Fitting an antibody to a DUF1330 protein

A tryptophan sits on a helix of our target, a DUF1330 domain-containing protein from Pseudomonadota, in a site otherwise rich in charged side chains. Facing it is an antibody Fv, the paired variable domains of a heavy and a light chain.

The target sequence: MHLIEILLPLRDADGEAFPAEYYDDLAQHLTDKFGGVTSFLRAPAEGRWHGGGATQREDIAVMEVMARSFDREWWAALKNELTAKFRQEELIVRCQMVELL

The starting design: VH: EVQLVESGGGLVQPGKSLKLSCEASGFKFRYFEMHWVRQAPGRGLESVAYILYSGSSAKYADAVKGRFTVSRDNAKNLLFLQMNILKSEDTAMYYCARLDPDSAYWGQGTMVTVSS VL: DIQMTQSPSSLPASLGDRVTINCQASQDVGEDLNWYQQKPGKAPKLLIYYADELADGVPSRFSGSGSGRDSSFTISSLESEDIGSYYCQQTLRTPWTFGPGTKLEIK

A model of the two together, with the target as the first chain:
Amino acid sequence: MHLIEILLPLRDADGEAFPAEYYDDLAQHLTDKFGGVTSFLRAPAEGRWHGGGATQREDIAVMEVMARSFDREWWAALKNELTAKFRQEELIVRCQMVELL
Amino acid sequence: EVQLVESGGGLVQPGKSLKLSCEASGFKFRYFEMHWVRQAPGRGLESVAYILYSGSSAKYADAVKGRFTVSRDNAKNLLFLQMNILKSEDTAMYYCARLDPDSAYWGQGTMVTVSS
Amino acid sequence: DIQMTQSPSSLPASLGDRVTINCQASQDVGEDLNWYQQKPGKAPKLLIYYADELADGVPSRFSGSGSGRDSSFTISSLESEDIGSYYCQQTLRTPWTFGPGTKLEIK
């Protein structure tokens, strides 16, 4: 099994919340594709990225998918779509292998 | 209910072109990869083309690379197959399909006959 | 493209028989393998996915097994409605290629 995590900002550069339908549409897409998604809405998680990380603490949303296979091209396309939608330089999408007991 | 309806098939001469369409309904078309699969009369199933949900990438069977182009219009729920430089061996029923790892949905097919 | 083969190409069998169809891939596909049934004049129907999982609404007399390069599909007790062609399909790498098919006929 692959565990895939998507780290999403809750607010734009001006401090304004993104529309709720951004998260709802993504959750629906992942549910339709993979049969389920788990969302984590966490403070005090802090986002920091390559090449221009903010030092200020930010709340983030984490969406988590379990999948039997990992299609790199598919996830790259989704990452690019979300990067544009959330007006980010680069979103974090990460994958690890896990065992289900 | 998931529905896929192909159109644009017909009789065409070798070397000519034909464009197939598939209209999707009953699901969020823009969320799903789509496939074209063909079946020559009396023969087996053969994958032709695959396109990502976004339309940003496509893959083709070796037999059709360089001649066929798959595309999609997510706003209109349409999938297309542009077939150029048609050969007699391209004669087949062409199916529009949503092939998920754990489920599959097929159209009725549209017949393409390539003959002099 | 990953090449798929099947054996036998044609399988005459009697009602109640246990029948087995084999599938080989040109490379290791793990458990990324499906089985389809196609009845004459109809679109294909998914029976087995991920090598051994039964698709929704499919009778329990159908089963699949195997991993890597070798897989098999079994009907435990053949019924008259099982006439048709059977195809394996690898789902590891697009395009998802099909085997050449096995035509199952009732004697």
């Amino acid at each position: 099994m692959h565990l895939i995590e998507i780290l999403l900002p809750l607010r734009d550069a001006d401090g304004e919340a993104f529309p709720a339908e951004y998260y709802d549409d993504l959750a629906q897409h992942l549910t339709d594709k993979f049969g389920g998604v788990t969302s984590f809405l966490r403070a005090p998680a802090e986002g920091r990225w390559h090449g221009g990380g903010a030092t200020q603490r930010e709340d983030i949303a984490v969406m988590e998918v379990m999948a039997r296979s990992f299609d790199r091209e598919w996830w790259a396309a989704l990452k690019n779509e979300l990067t544009a939608k959330f007006r980010q330089e680069e979103l974090i999408v990460r994958c690890q292998m896990v065992e289900l007991l | 209910e998931v529905q896929l309806v192909e159109s644009g098939g017909g009789l065409v001469q070798p070397g000519k072109s034909l464009k197939l369409s598939c209209e999707a309904s009953g699901f969020k078309f823009r969320y799903f990869e789509m496939h074209w699969v063909r079946q020559a009369p009396g023969r087996g199933l053969e994958s032709v083309a695959y396109i990502l949900y976004s339309g940003s990438s496509a893959k083709y069977a070796d037999a059709v690379k360089g001649r066929f182009t798959v595309s999609r219009d997510n706003a209109k729920n349409l999938l297309f197959l542009q077939m150029n430089i048609l050969k007699s061996e391209d004669t087949a029923m062409y199916y529009c399909a949503r092939l998920d790892p754990d489920s599959a949905y097929w159209g009725q097919g549209t017949m393409v006959t390539v003959s002099s | 493209d990953i090449q798929m083969t099947q054996s036998p190409s044609s399988l005459p069998a009697s009602l109640g028989d246990r029948v087995t169809i084999n599938c080989q891939a040109s490379q290791d596909v793990g458990e990324d393998l499906n089985w389809y049934q196609q009845k004459p004049g109809k679109a294909p129907k998914l029976l087995i996915y991920y090598a051994d999982e039964l698709a929704d609404g499919v009778p329990s007399r159908f089963s699949g097994s195997g991993s890597g390069r070798d897989s098999s599909f079994t009907i435990s007790s053949l019924e008259s409605e099982d006439i048709g062609s059977y195809y394996c399909q690898q789902t590891l790498r697009t395009p998802w290629t099909f085997g050449p098919g096995t035509k199952l006929e009732i004697k």

Every structure and binding outcome here comes from prediction, and none has been measured. Residues are numbered sequentially along each chain, without an antibody numbering scheme. Each variant is compared with the working design, the best so far, and its substitutions carry forward only if it improves on that design.

What does heavy F32N do? This phenylalanine, in the first heavy-chain binding loop (CDR-H1), rests against target D32.

Prediction: It is expected to make little difference. Asparagine finds no lasting contact, which suggests the ring contributes little here.

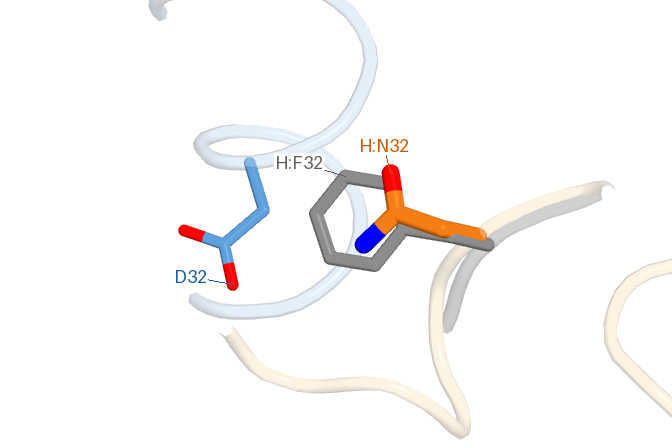
Heavy F32N beside target D32, with the old side chain gray, the new one orange and the target blue. Here and below, any dashes link polar atoms that lie close in one sampled model; the text counts only contacts that most of the models share.

What about heavy F32G, which takes the same ring off target D32 and leaves no side chain?

Prediction: Again, no real change is expected. Glycine makes no steady contact. Elsewhere, heavy R98 pairs with target D32 and the light T94 backbone hydrogen-bonds to target D71, perhaps offsetting a lost salt bridge between light E53 and target R68.

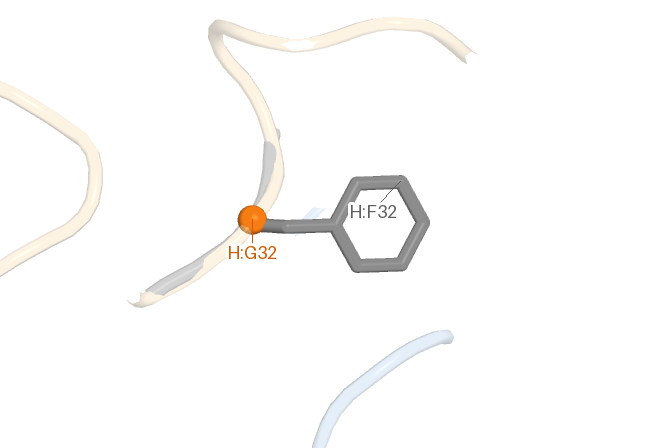
A close view of heavy F32G.

How does heavy Y53T fare? This CDR-H2 tyrosine lies against target H29, W74 and L78, and hydrogen-bonds to target E81 and the L78 backbone.

Prediction: It is expected to hurt badly, and no reliable bound arrangement emerges. Threonine keeps a hydroxyl but is probably too short to span those residues.

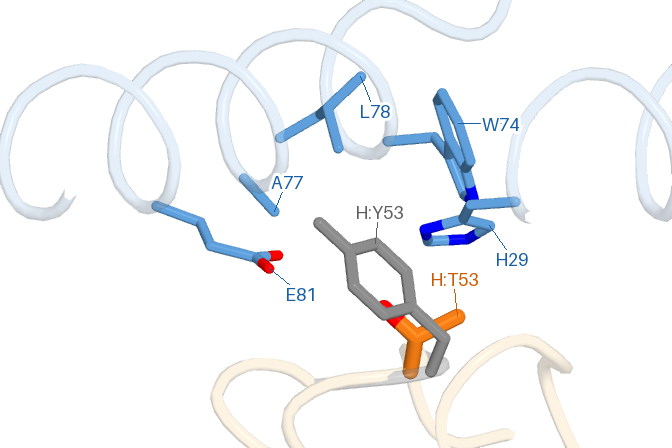
Heavy Y53T with target H29, W74, A77, L78 and E81.

What happens with heavy Y50R, at a CDR-H2 tyrosine that only grazes target D71?

Prediction: This is expected to hurt. Arginine brushes target W74 and A77. Its neighbors gain some packing, but heavy E33 stops resting on target W74 and heavy Y53 loses its hydrogen bond to target E81. The long, charged side chain may unsettle them.

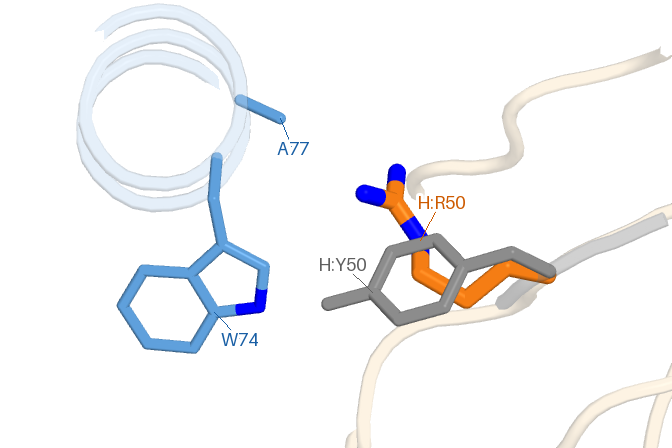
Heavy Y50R near target W74 and A77.

Does heavy F32R matter, putting a positive charge where the ring meets target D32?

Prediction: Binding is expected to stay about level. Arginine keeps the packing and adds a salt bridge, while heavy Y31 gains a hydrogen bond to target D25 and heavy Y53 leaves target L78. A new charge pair does not guarantee a net gain.

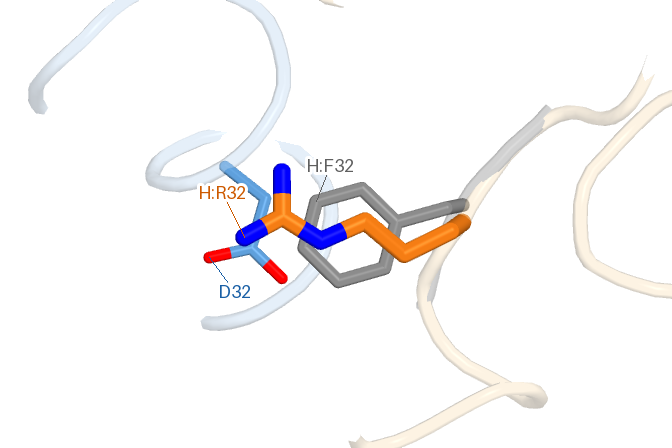
Heavy F32R beside target D32.

What follows from heavy Y31G? This CDR-H1 tyrosine lies along target Q28, H29 and D32, hydrogen-bonds to the target D25 backbone, and bonds to H29 through its own backbone.

Prediction: The substitution is expected to hurt. Only the backbone bond to target H29 survives, and a new salt bridge from heavy K28 to target D25 apparently cannot replace the ring.

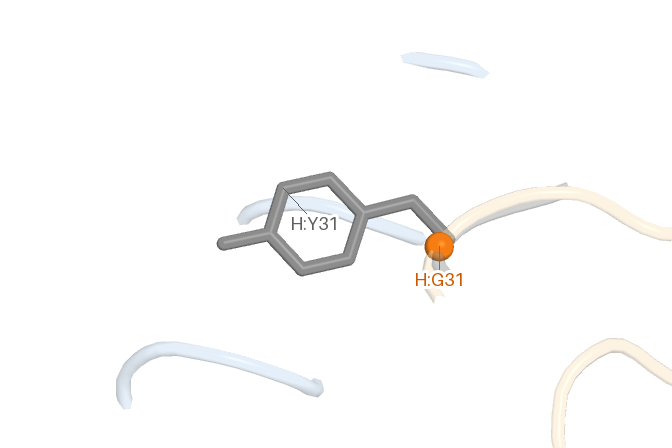
A close view of heavy Y31G.

And heavy Y53L, replacing the tyrosine that touches target H29, W74, L78 and E81?

Prediction: It is expected to hurt severely, leaving the complex without a trustworthy placement. With neither leucine nor threonine standing in, the position likely needs tyrosine's reach, flat ring and polar tip in some combination.

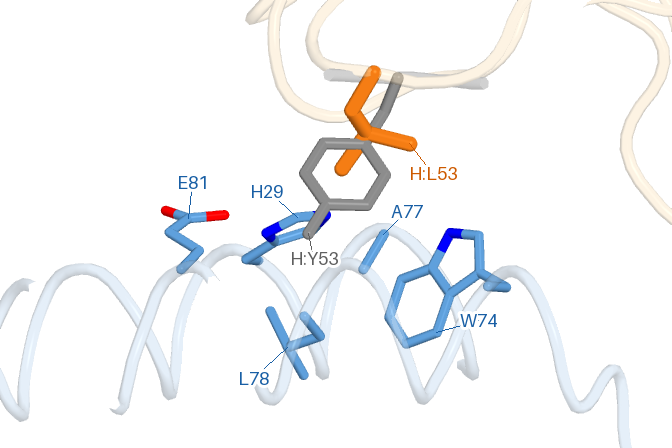
Heavy Y53L with target H29, W74, A77, L78 and E81.

What does heavy E33V do? This CDR-H1 glutamate forms a salt bridge with target K33 and both hydrogen-bonds to and leans on target W74.

Prediction: Valine is expected to hurt greatly, and no convincing complex forms. A short hydrocarbon can supply neither polar interaction, which is the probable cause.

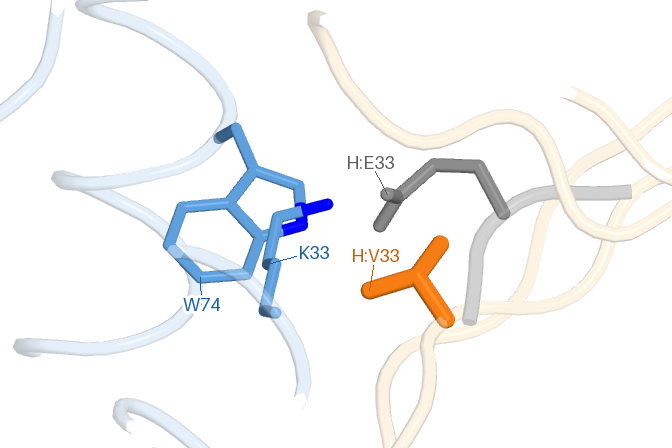
Heavy E33V with target K33 and W74.

How do heavy Y31R and heavy L52I fare together? The tyrosine contacts target D25, Q28, H29 and D32, while the CDR-H2 leucine rests on target W74.

Prediction: The pair is expected to hurt. Arginine forms a salt bridge with target D25 but gives up packing against H29 and D32, and isoleucine touches target W74 and L78. Heavy Y50 meets target W74 as heavy E33 lets go, and light E53 loses target R68. Either substitution could be responsible.

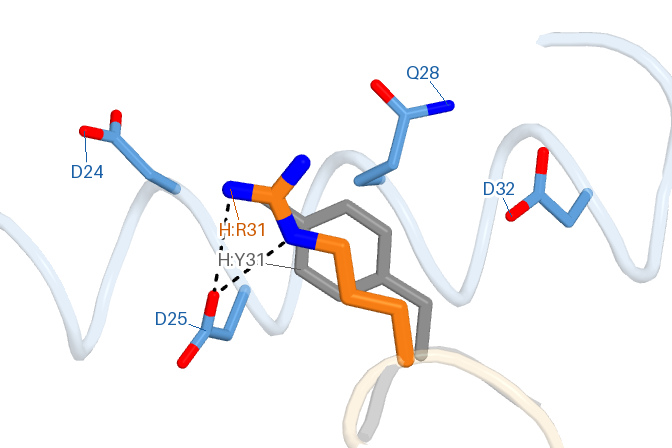
Heavy Y31R with target D24, D25, Q28 and D32.

What about heavy D100E, lengthening a CDR-H3 aspartate that has no stable target contact?

Prediction: It is expected to help, and it enters the working design. Glutamate forms a salt bridge with target K33, probably because its extra methylene brings the charge within reach. Heavy F32 also settles against that lysine, and heavy Y31 gains a hydrogen bond to target D25.

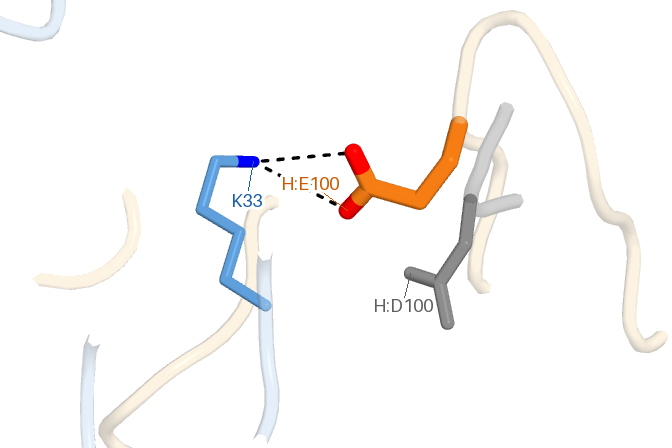
Heavy D100E beside target K33.

What happens with heavy R30Y, at a CDR-H1 arginine paired with target D25?

Prediction: This one is expected to hurt. Tyrosine merely skims target H29, so the missing salt bridge is the likely cost.

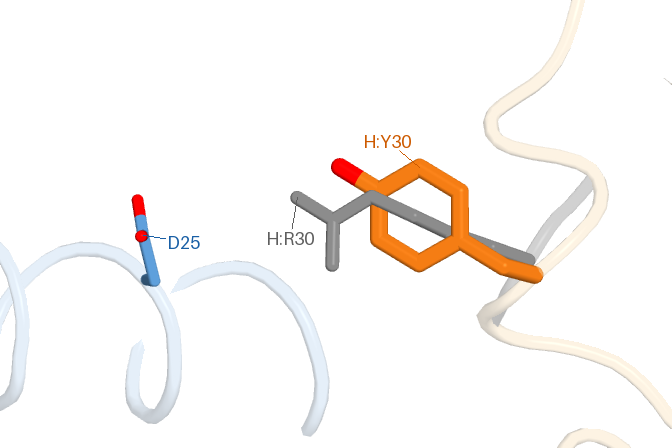
Heavy R30Y near target D25.

Does heavy E33D matter, shortening the acid that meets target K33 and W74?

Prediction: It is expected to hurt sharply. Aspartate keeps the salt bridge and hydrogen bond but loses the packing on target W74. The antibody shifts, and although heavy Y50 and S54 gain contacts, heavy Y31 loses part of its hold on target D25, H29 and D32. Length seems to matter here along with charge.

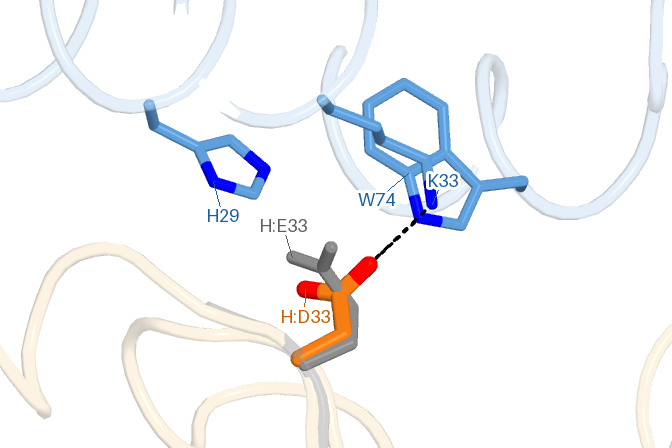
Heavy E33D with target H29, K33 and W74.

How does heavy K59N fare, replacing a CDR-H2 lysine that forms a salt bridge with target E73?

Prediction: It is expected to neither help nor hurt. Asparagine hardly reaches target E73, so that bridge appears dispensable, perhaps because water competes for both charges.

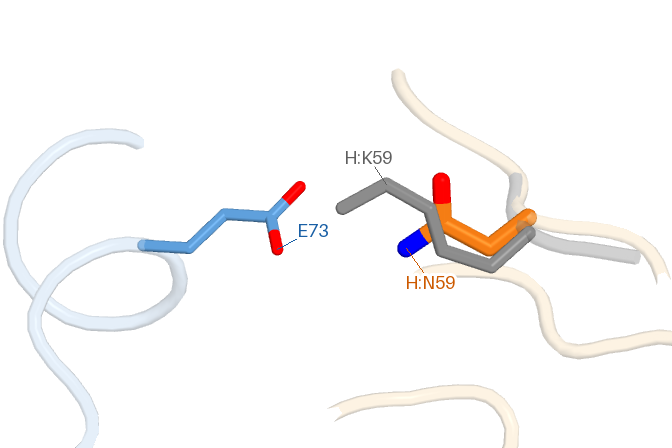
Heavy K59N near target E73.

What about heavy Y31R with light T94L? The tyrosine contacts target D25, Q28, H29 and D32, and the CDR-L3 threonine just brushes target E73.

Prediction: Together they are expected to hurt a great deal. Arginine makes only a salt bridge to target D25, leucine finds no steady partner, and heavy F32 leaves target K33. Losing the tyrosine is a plausible cause, though this variant cannot separate the two effects.

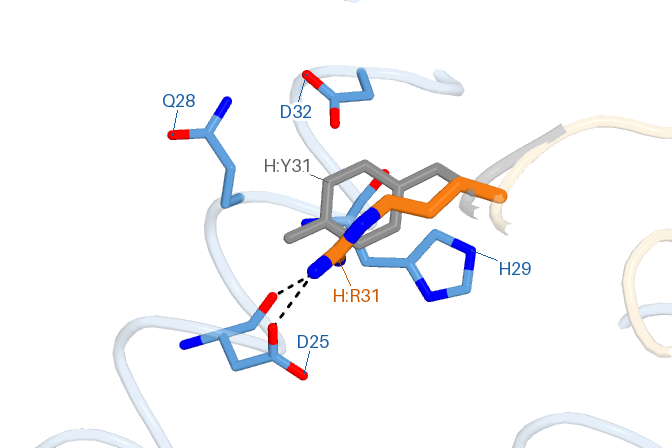
Heavy Y31R with target D25, Q28, H29 and D32.

What follows from heavy K28R with heavy Y31G? The CDR-H1 lysine grazes target D32, and the tyrosine covers target D25, Q28, H29 and D32.

Prediction: This combination is expected to hurt badly. Arginine lies against target Q28, and glycine keeps only its backbone bond to target H29. Heavy R30 and F32 lose target D25 and K33 respectively, suggesting that more of the loop loosens. The working design has changed since heavy Y31G was tried alone, so the larger loss cannot be pinned on arginine.

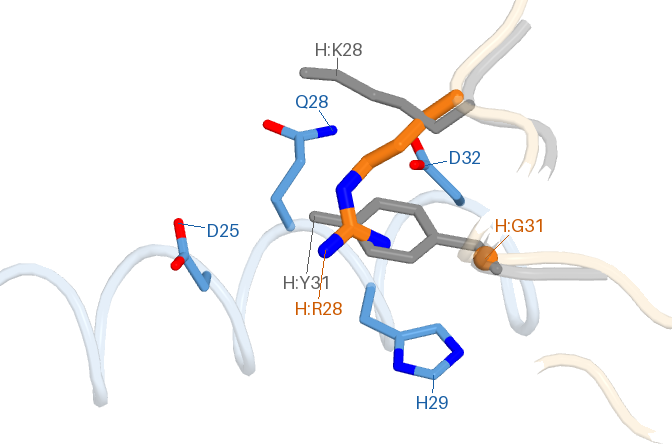
Heavy Y31G and K28R with target D25, Q28, H29 and D32.

How do heavy K28N and light Y50F fare? The lysine grazes target D32, while the CDR-L2 tyrosine rests on target loop residues R68 and S69 and hydrogen-bonds to the serine.

Prediction: The pair is expected to help, and both join the working design. Asparagine hydrogen-bonds to target D32, and phenylalanine keeps target R68 while releasing S69. The new bond may outweigh the lost contacts, but neither substitution can claim the gain alone.

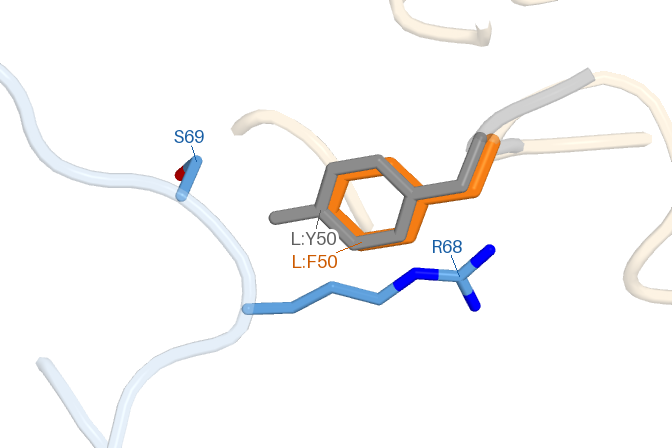
Light Y50F with target R68 and S69.

What does heavy K59F do, putting a ring in place of the lysine paired with target E73?

Prediction: It is expected to hurt. Phenylalanine settles on target A77 and the antibody shifts. Heavy E33 and Y50 gain contacts, but heavy N28 and Y31 lose target D32, and heavy F32 loses target K33. Since asparagine is tolerated here, the shift is a likelier cause than the missing bridge.

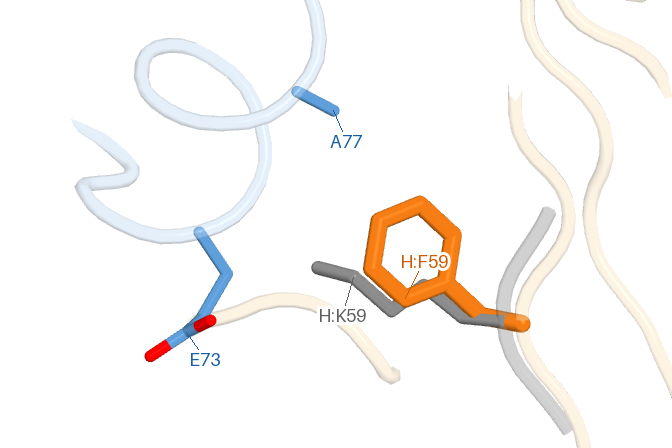
Heavy K59F with target E73 and A77.

What about light D32L, at a CDR-L1 aspartate with no lasting target contact?

Prediction: Leucine is expected to help, and the working design takes it on. It nestles against target S69, plausibly replacing an unused charge with useful packing.

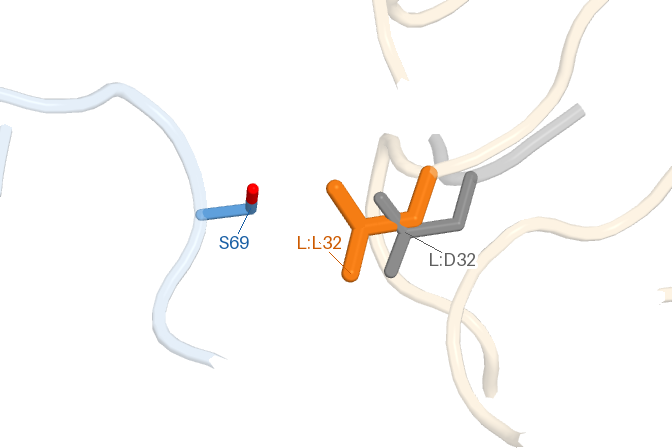
Light D32L beside target S69.

The best design overall carries heavy K28N and D100E with light D32L and Y50F. It is predicted to bind far better than the start, with a confidently modelled interface.

Its sequence: VH: EVQLVESGGGLVQPGKSLKLSCEASGFNFRYFEMHWVRQAPGRGLESVAYILYSGSSAKYADAVKGRFTVSRDNAKNLLFLQMNILKSEDTAMYYCARLEPDSAYWGQGTMVTVSS VL: DIQMTQSPSSLPASLGDRVTINCQASQDVGELLNWYQQKPGKAPKLLIYFADELADGVPSRFSGSGSGRDSSFTISSLESEDIGSYYCQQTLRTPWTFGPGTKLEIK

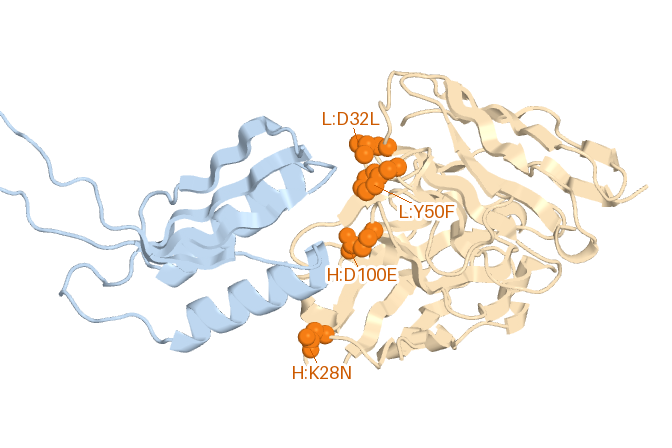
The final complex, with the target pale blue, the binder pale orange and the side chains that differ from the start as orange spheres.

The predictions favor a binder built around three heavy-chain residues: Y31 lying along the target helix from D25 to D32, E33 reaching target K33 and W74, and Y53 spanning target H29, W74 and E81. Around them, they favor an arginine at heavy 30 for target D25 and an acid long enough to reach target K33 from heavy 100. At the target loop, they favor leucine at light 32 against S69, while light E31 and E53 pair with R68 in the final model. Phenylalanine at light 50, against target R68, and asparagine at heavy 28, bonded to target D32, are supported only as a pair.

Heavy 32 tolerates very different side chains, at least in the starting design, and heavy 59 can do without its charge. The predictions argue against replacing heavy Y31 or Y53, shortening heavy E33 even with its charge intact, and placing arginine at heavy 50 or phenylalanine at heavy 59, where new contacts seem to come at the expense of better ones.